The starting design is a nanobody (VHH) modelled against protein RRP5 homolog isoform X2 from Eriocheir sinensis, possibly a single domain of it. All structures and binding effects here are predicted by computer, not measured in a laboratory.

Target: MDFETMLQGSPNSSAVWIQFVSFHLESAEVDKAKAVARRALQVMDAQEEEERLNVWTVLLRLEVLYGGPESVAEAYREALATNDQLKVHLAMAMVYAESENPWRPRGCTSTCPRSSVRS

Starting nanobody: QVQLQESGGGLVQAGGSLRLSCAASGRLAPDSALGWFRQAPGKEREFVAAIIWGGGRTYDADSVKGRFAISRDNAKNTVYLQMNSLKPEDTAVYYCAARRVVTGPYLGGGPDYWGQGTQVTVSS

Predicted starting complex, target first:
Amino acid sequence: MDFETMLQGSPNSSAVWIQFVSFHLESAEVDKAKAVARRALQVMDAQEEEERLNVWTVLLRLEVLYGGPESVAEAYREALATNDQLKVHLAMAMVYAESENPWRPRGCTSTCPRSSVRS
Amino acid sequence: QVQLQESGGGLVQAGGSLRLSCAASGRLAPDSALGWFRQAPGKEREFVAAIIWGGGRTYDADSVKGRFAISRDNAKNTVYLQMNSLKPEDTAVYYCAARRVVTGPYLGGGPDYWGQGTQVTVSS
């Protein structure tokens, strides 16, 4: 799959960027996967708030899973500075819940409604 | 494109041990979470244990902590659940399951793939 050609046509599509991240993860290239996510955030238009937040969430997941506490804190601070703070706090809470149980978020049973996120 | 096949279930006396295996057919990305759920008669399916394929980070439900251990064998593309000090309450169908953590959906996006299950029966 030629992601560079796809991105020339759809540079603001988080779905395409996330497929590119996934390609590198499938190749066990975690550093390259992080670099793709960071590049997406440099390339995507600032007004594409939802698409950008999708990529921030992927980057936060990558740092929580493969980075250390300092890289997580840095990514979180950067996300807060460039996005709606409430949405970033909610995304980070979800990412931390996933990191404690990839199947069952903290404070939720198997019957917990999908919208257990509190706004 | 991942298919999961469980094995190793059976009948065992309380206090005994069993080792479940889950063989995956297909490539597992480093952010794949593979794990075990169980469902006892008349109860909802519950999380037991999980392992992240890349790095091997593990997770346990409180009800099995200290008694069950999850592990992997990269060469065989297989995840194991070692079950020790088995109790009648552990009787259930055990399911292997998998999802992608980084690129997959969050909340409400349960496992992407399920095995068909293997019966574990613990008698007193």

Numbering is sequential along each chain, not by an antibody scheme. The nanobody touches the target with all three binding loops. CDR1 lies against target Leu25, Glu26, Ala28 and Tyr66, CDR2 meets target Leu65 and Ser99, and CDR3 covers helical residues including target Ser22, Arg61 and Leu62. A target loop bearing Pro102 and Trp103 rests against the CDRs and neighbouring framework. Each variant is compared with its parent, the best design so far.

What does G54T do in CDR2?

Result: It is predicted to be harmless, with no clear gain. Gly54 only grazes target Tyr66, whereas threonine packs against it. The extra contact apparently counts for little, and the parent stays.

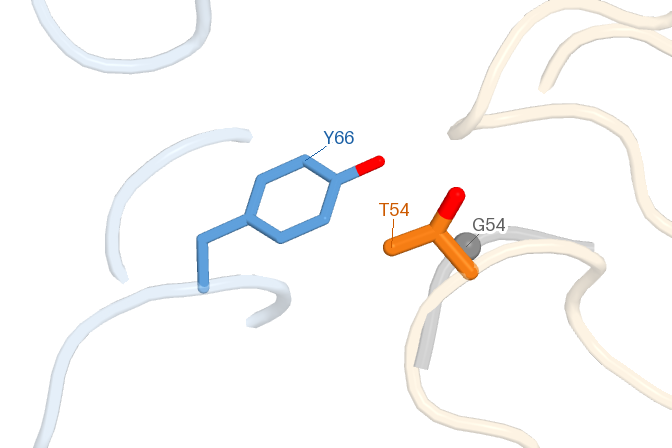
G54T beside target Tyr66, with the old side chain gray, the new one orange and target residues blue. Here and below, any dashes link polar atoms that lie close in one sampled model; only those that persist from model to model count as bonds in the text.

How does L107Y fare in CDR3?

Result: Predicted binding is essentially unchanged. Leucine and tyrosine both rest on target Met94, suggesting that either large side chain can cover this nonpolar residue. The mutation is not kept.

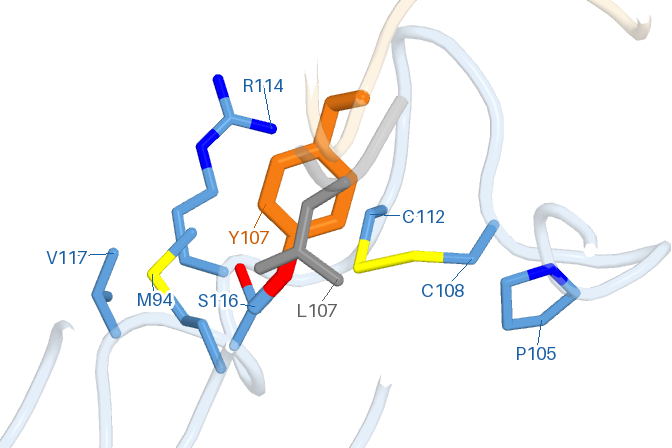
L107Y with target residues including Met94, Pro105 and Cys108.

What happens with V102D in CDR3?

Result: It is predicted to diminish binding sharply. The parent's Val102 packs against target Leu25, Arg61 and Leu62, and its backbone hydrogen-bonds to that arginine. With aspartate, no reliable pose emerges. Burying a charge beside the leucines probably costs more than the nearby arginine can repay.

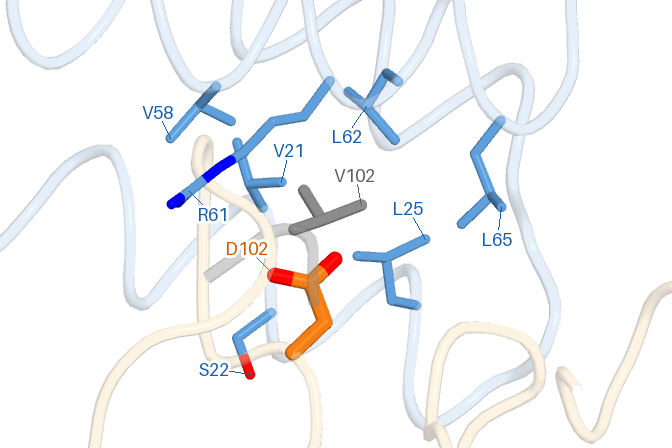
V102D laid onto the parent's pose, with target Leu25, Arg61 and Leu62.

What about V102I and P105Y together in CDR3?

Result: The pair is predicted to boost binding, and this variant becomes the parent. Ile102 keeps valine's contacts and, being one carbon larger, also reaches target Leu65. Binder Pro105 brushes target Arg61, while its tyrosine replacement has no consistent partner.

The pose also shifts: target Trp103 gains a hydrogen bond from binder Asp112 and loses packing from binder Phe47 and Pro111. Fuller hydrophobic packing may explain the gain, but neither mutation can be credited alone.

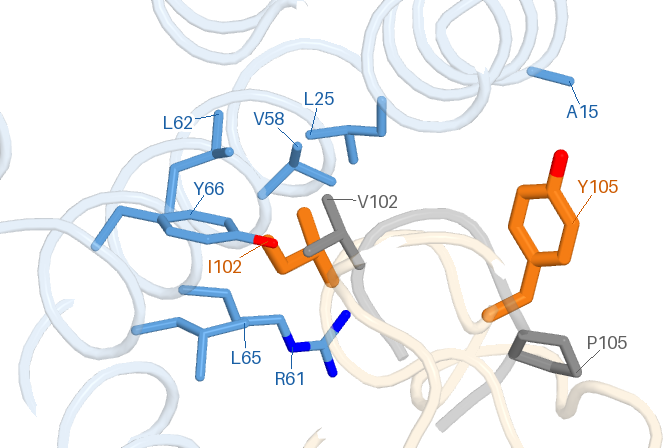
V102I and P105Y with target residues including Leu25, Arg61, Leu62 and Leu65.

How does L34Y in CDR1 combine with T103I in CDR3?

Result: Together they are predicted to be harmful, and both are dropped. Binder residue 34 hardly reaches target Trp103 in either form, and binder Ile103 covers target Ile18 and Ser22 as threonine does. Binder Tyr59 and Tyr105 even gain packing on target Ser99 and Arg61, respectively. The contacts do not explain the loss.

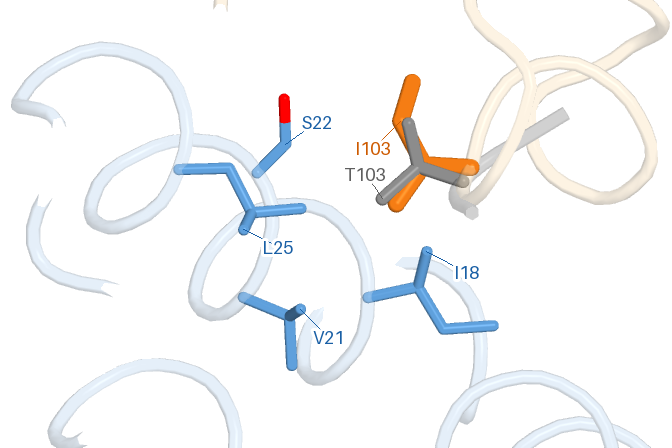
T103I with target Ile18, Val21, Ser22 and Leu25.

What is the effect of A50M in CDR2?

Result: Binding is predicted to diminish greatly. The parent's small Ala50 sits directly against target Trp103, and the methionine variant finds no dependable pose. The longer side chain likely takes up room that the tryptophan needs.

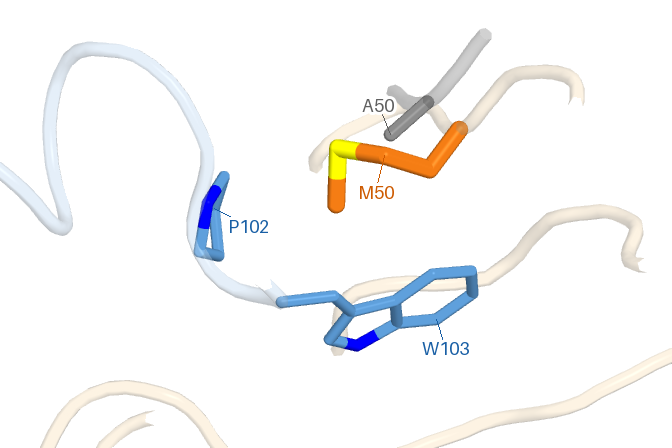
A50M beside target Pro102 and Trp103.

What follows from V101D in CDR3?

Result: This mutation is predicted to be very harmful. Binder Val101 only skims target Arg61 and Pro102, yet aspartate leaves the pose uncertain. Such light contacts explain little, though the new charge might disturb the shape of CDR3.

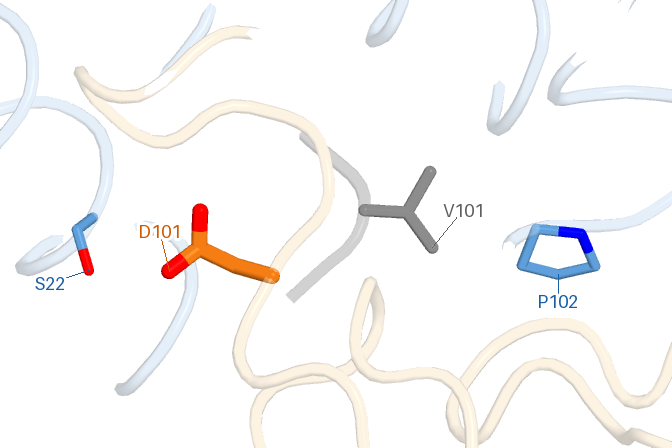
V101D laid onto the parent's pose, with target Ser22 and Pro102.

How does A33F fare in CDR1?

Result: It is predicted to diminish binding severely. Binder Ala33 fits against target Pro102 and Trp103, and with phenylalanine the nanobody cannot be placed with confidence. Aromatic rings often pair well with proline and tryptophan, but there seems to be no space for one here.

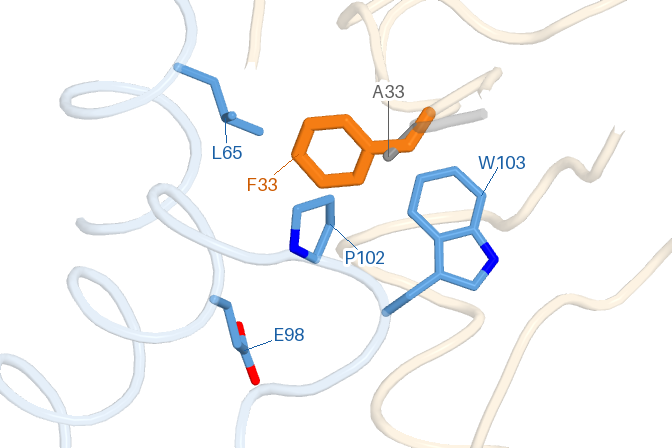
A33F with target Leu65, Glu98, Pro102 and Trp103.

What does R100I do in CDR3?

Result: The change is predicted to be highly harmful. Binder Arg100 hydrogen-bonds to target Ser22 and forms a salt bridge with target Glu26. Isoleucine can do neither, which probably explains why the variant lacks a convincing pose.

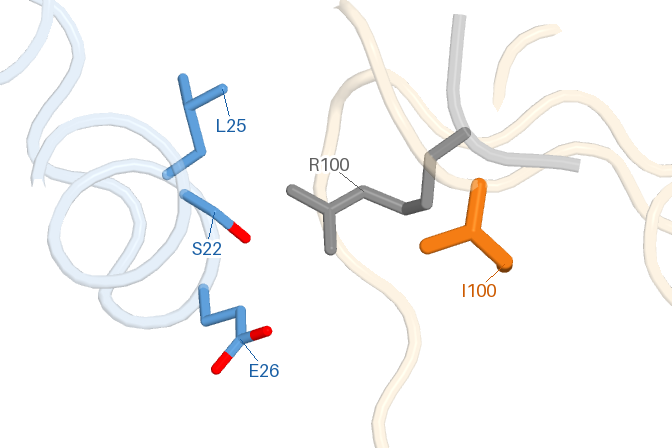
R100I laid onto the parent's pose, with target Ser22, Leu25 and Glu26.

What happens with P30S in CDR1?

Result: It is predicted to be helpful and is carried forward. Binder Pro30 packs against target Ala28. Serine trades that contact for a backbone-to-backbone hydrogen bond with target Leu25, while keeping the bond from its backbone to target Tyr66. Neighbouring Asp31 also settles against target Leu25. Proline has no backbone NH to donate, so replacing it plausibly lets the loop bond to the end of this target helix.

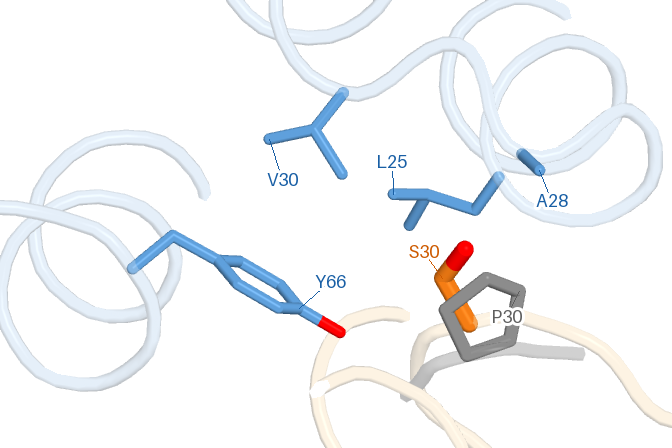
P30S with target Leu25, Ala28, Val30 and Tyr66.

What is the effect of I102Y in CDR3?

Result: Binding is predicted to diminish steeply. In this parent, Ile102 nestles among target Leu25, Arg61, Leu62, Leu65 and Tyr66. Tyrosine yields no trustworthy pose, probably because its long, rigid side chain overfills a site that accepts valine and isoleucine.

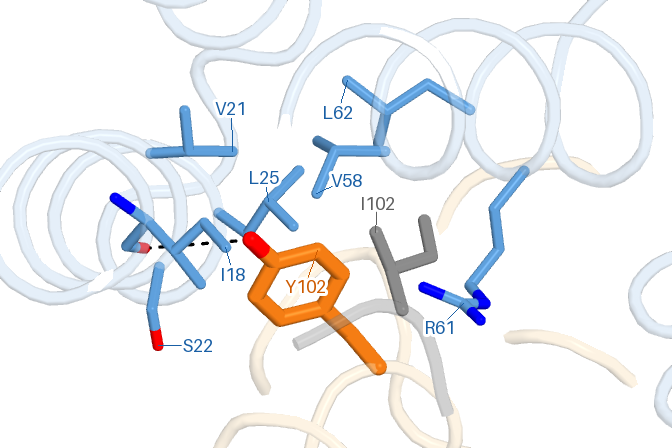
I102Y with target residues including Leu25, Val58, Arg61 and Leu62.

How does R100F fare in CDR3?

Result: It is predicted to be very harmful. Phenylalanine cannot reproduce arginine's bonds to target Ser22 and Glu26, and no clear pose remains. As with isoleucine, nonpolar bulk appears to be a poor substitute beside these polar partners.

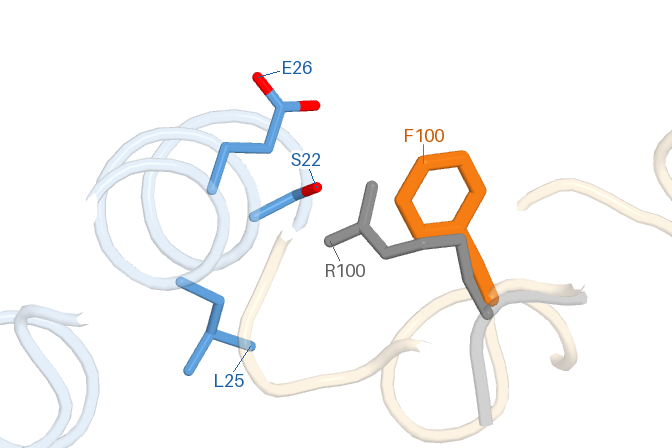
R100F beside target Ser22, Leu25 and Glu26.

What about A33Y in CDR1?

Result: This variant is predicted to diminish binding greatly. Tyrosine retains alanine's contacts with target Pro102 and Trp103 and adds target Leu65, while binder Arg99 reaches target Arg106. However, binder Ala50 loses target Pro102 and Trp103, and binder Phe47 loses target Asn101. Taken with A33F, this suggests that a ring here pushes the target loop out of its seat.

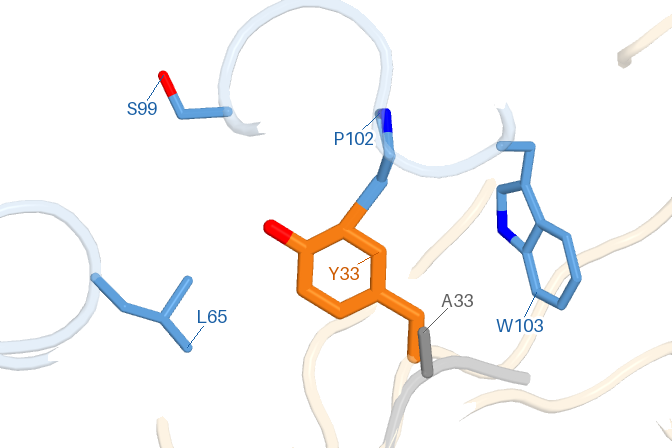
A33Y with target Leu65, Ser99, Pro102 and Trp103.

What do I102L and Y106H do together in CDR3?

Result: They are predicted to be severely harmful. The parent's Ile102 fills the leucine-rich site, and its Tyr106 now lies on target Ile18, Asn54, Thr57 and Val58. The variant has no reliable pose. Leucine's different branching may fit poorly, or the smaller, more polar histidine may cover its patch less well, but the two effects cannot be separated.

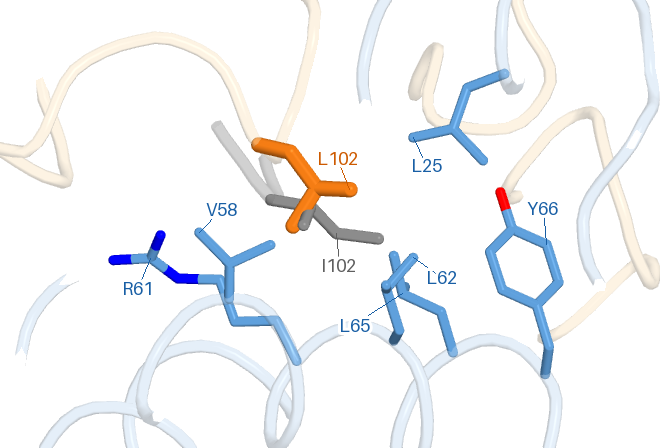
I102L with target residues including Leu25, Arg61, Leu62 and Leu65.

How does D31Y in CDR1 combine with R100K in CDR3?

Result: The pair is predicted to diminish binding sharply. In the parent, Asp31 touches target Leu25 and bonds through its backbone to target Tyr66, while Arg100 holds target Ser22 and Glu26. The variant cannot be confidently placed. Lysine keeps the charge but may lack arginine's reach and hydrogen-bonding geometry, although the new tyrosine could equally be responsible.

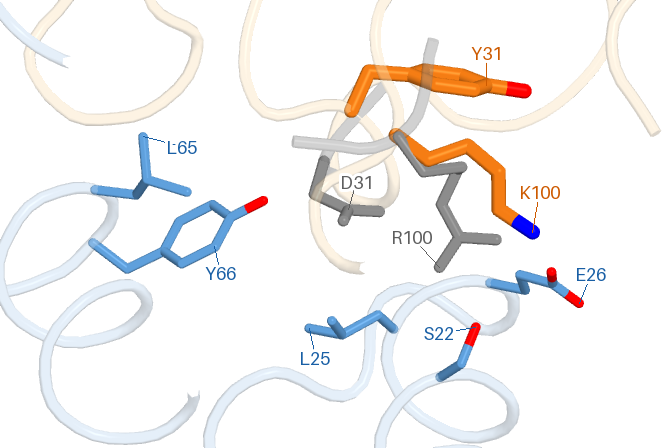
R100K and D31Y with target Ser22, Leu25, Glu26, Leu65 and Tyr66.

What follows from I52V in CDR2?

Result: It is predicted to be harmless, though no improvement, so the parent stays. Both side chains pack against target Leu65, suggesting that isoleucine's extra carbon is dispensable here.

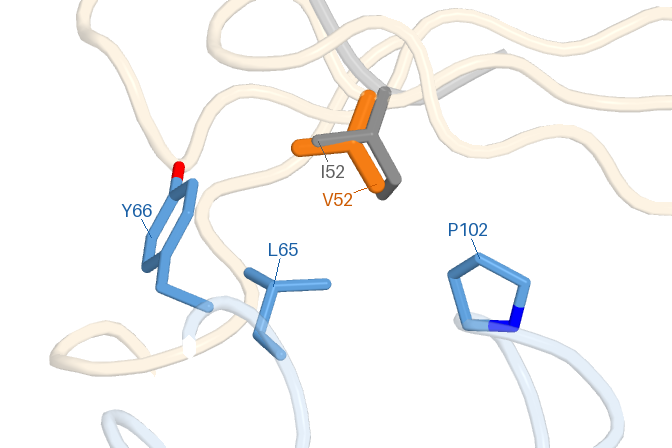
I52V with target Leu65, Tyr66 and Pro102.

What does G55V do in CDR2?

Result: It is predicted to boost binding greatly and is kept. Gly55 makes no lasting contact, whereas valine packs against target Leu65 and Tyr66. Covering these hydrophobic side chains is the likely source of the gain.

Nearby contacts adjust as well. Binder Arg57 moves its hydrogen bond from the backbone of target Ser99 to that of target Leu65. Binder Ser30 now bonds to target Tyr66 through its side chain instead of its backbone, and binder Ile102 no longer touches that tyrosine.

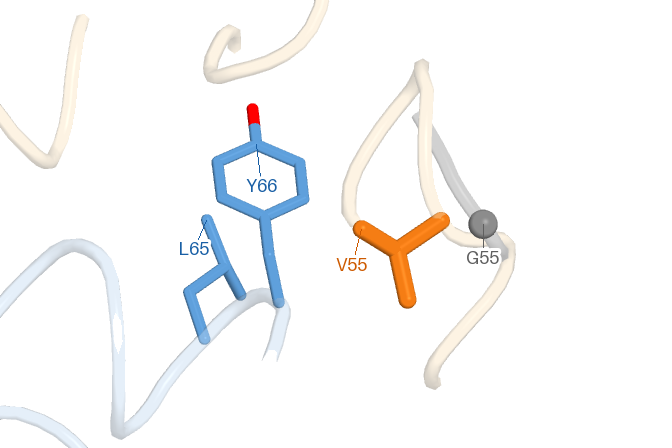
G55V beside target Leu65 and Tyr66.

The best design overall carries P30S, G55V, V102I and P105Y. It is predicted to bind far better than the starting nanobody, with a confidently modelled interface.

Final nanobody: QVQLQESGGGLVQAGGSLRLSCAASGRLASDSALGWFRQAPGKEREFVAAIIWGVGRTYDADSVKGRFAISRDNAKNTVYLQMNSLKPEDTAVYYCAARRVITGYYLGGGPDYWGQGTQVTVSS

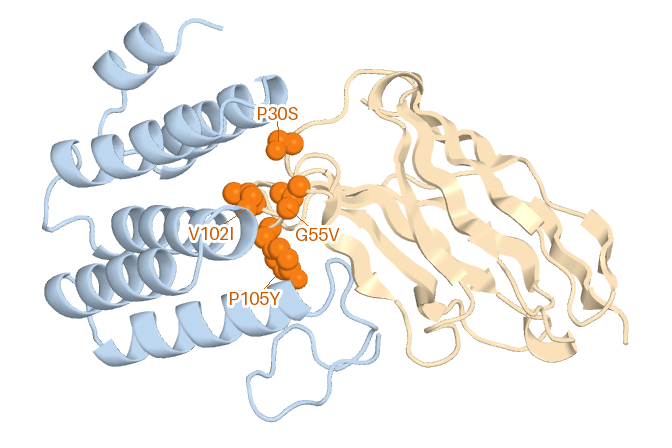
The whole final complex, with the target pale blue, the binder pale orange and side chains that differ from the start as orange spheres.

What does this target want from a binder?

The predictions favor compact hydrophobic side chains on its helical face: isoleucine at binder position 102 among target Leu25, Leu62 and Leu65, valine at 55 over target Leu65 and Tyr66, and isoleucine or valine at 52. Around that patch, they favor arginine at binder position 100 for target Ser22 and Glu26, and serine at 30 for hydrogen bonds to target Leu25 and Tyr66.

The target's Pro102 and Trp103 appear to need the room left by binder Ala33 and Ala50, with binder Phe37, Arg99 and Asp112 completing their seat. Binder Tyr105 ends up against target Arg61 and Glu98, and binder Tyr106 against target Ser14, Ala15, Ile18 and Asn54, though neither tyrosine is tested alone.

The predictions disfavor bulk at binder positions 33 and 50, aspartate at 101 or 102, tyrosine at 102, and nonpolar replacements for Arg100.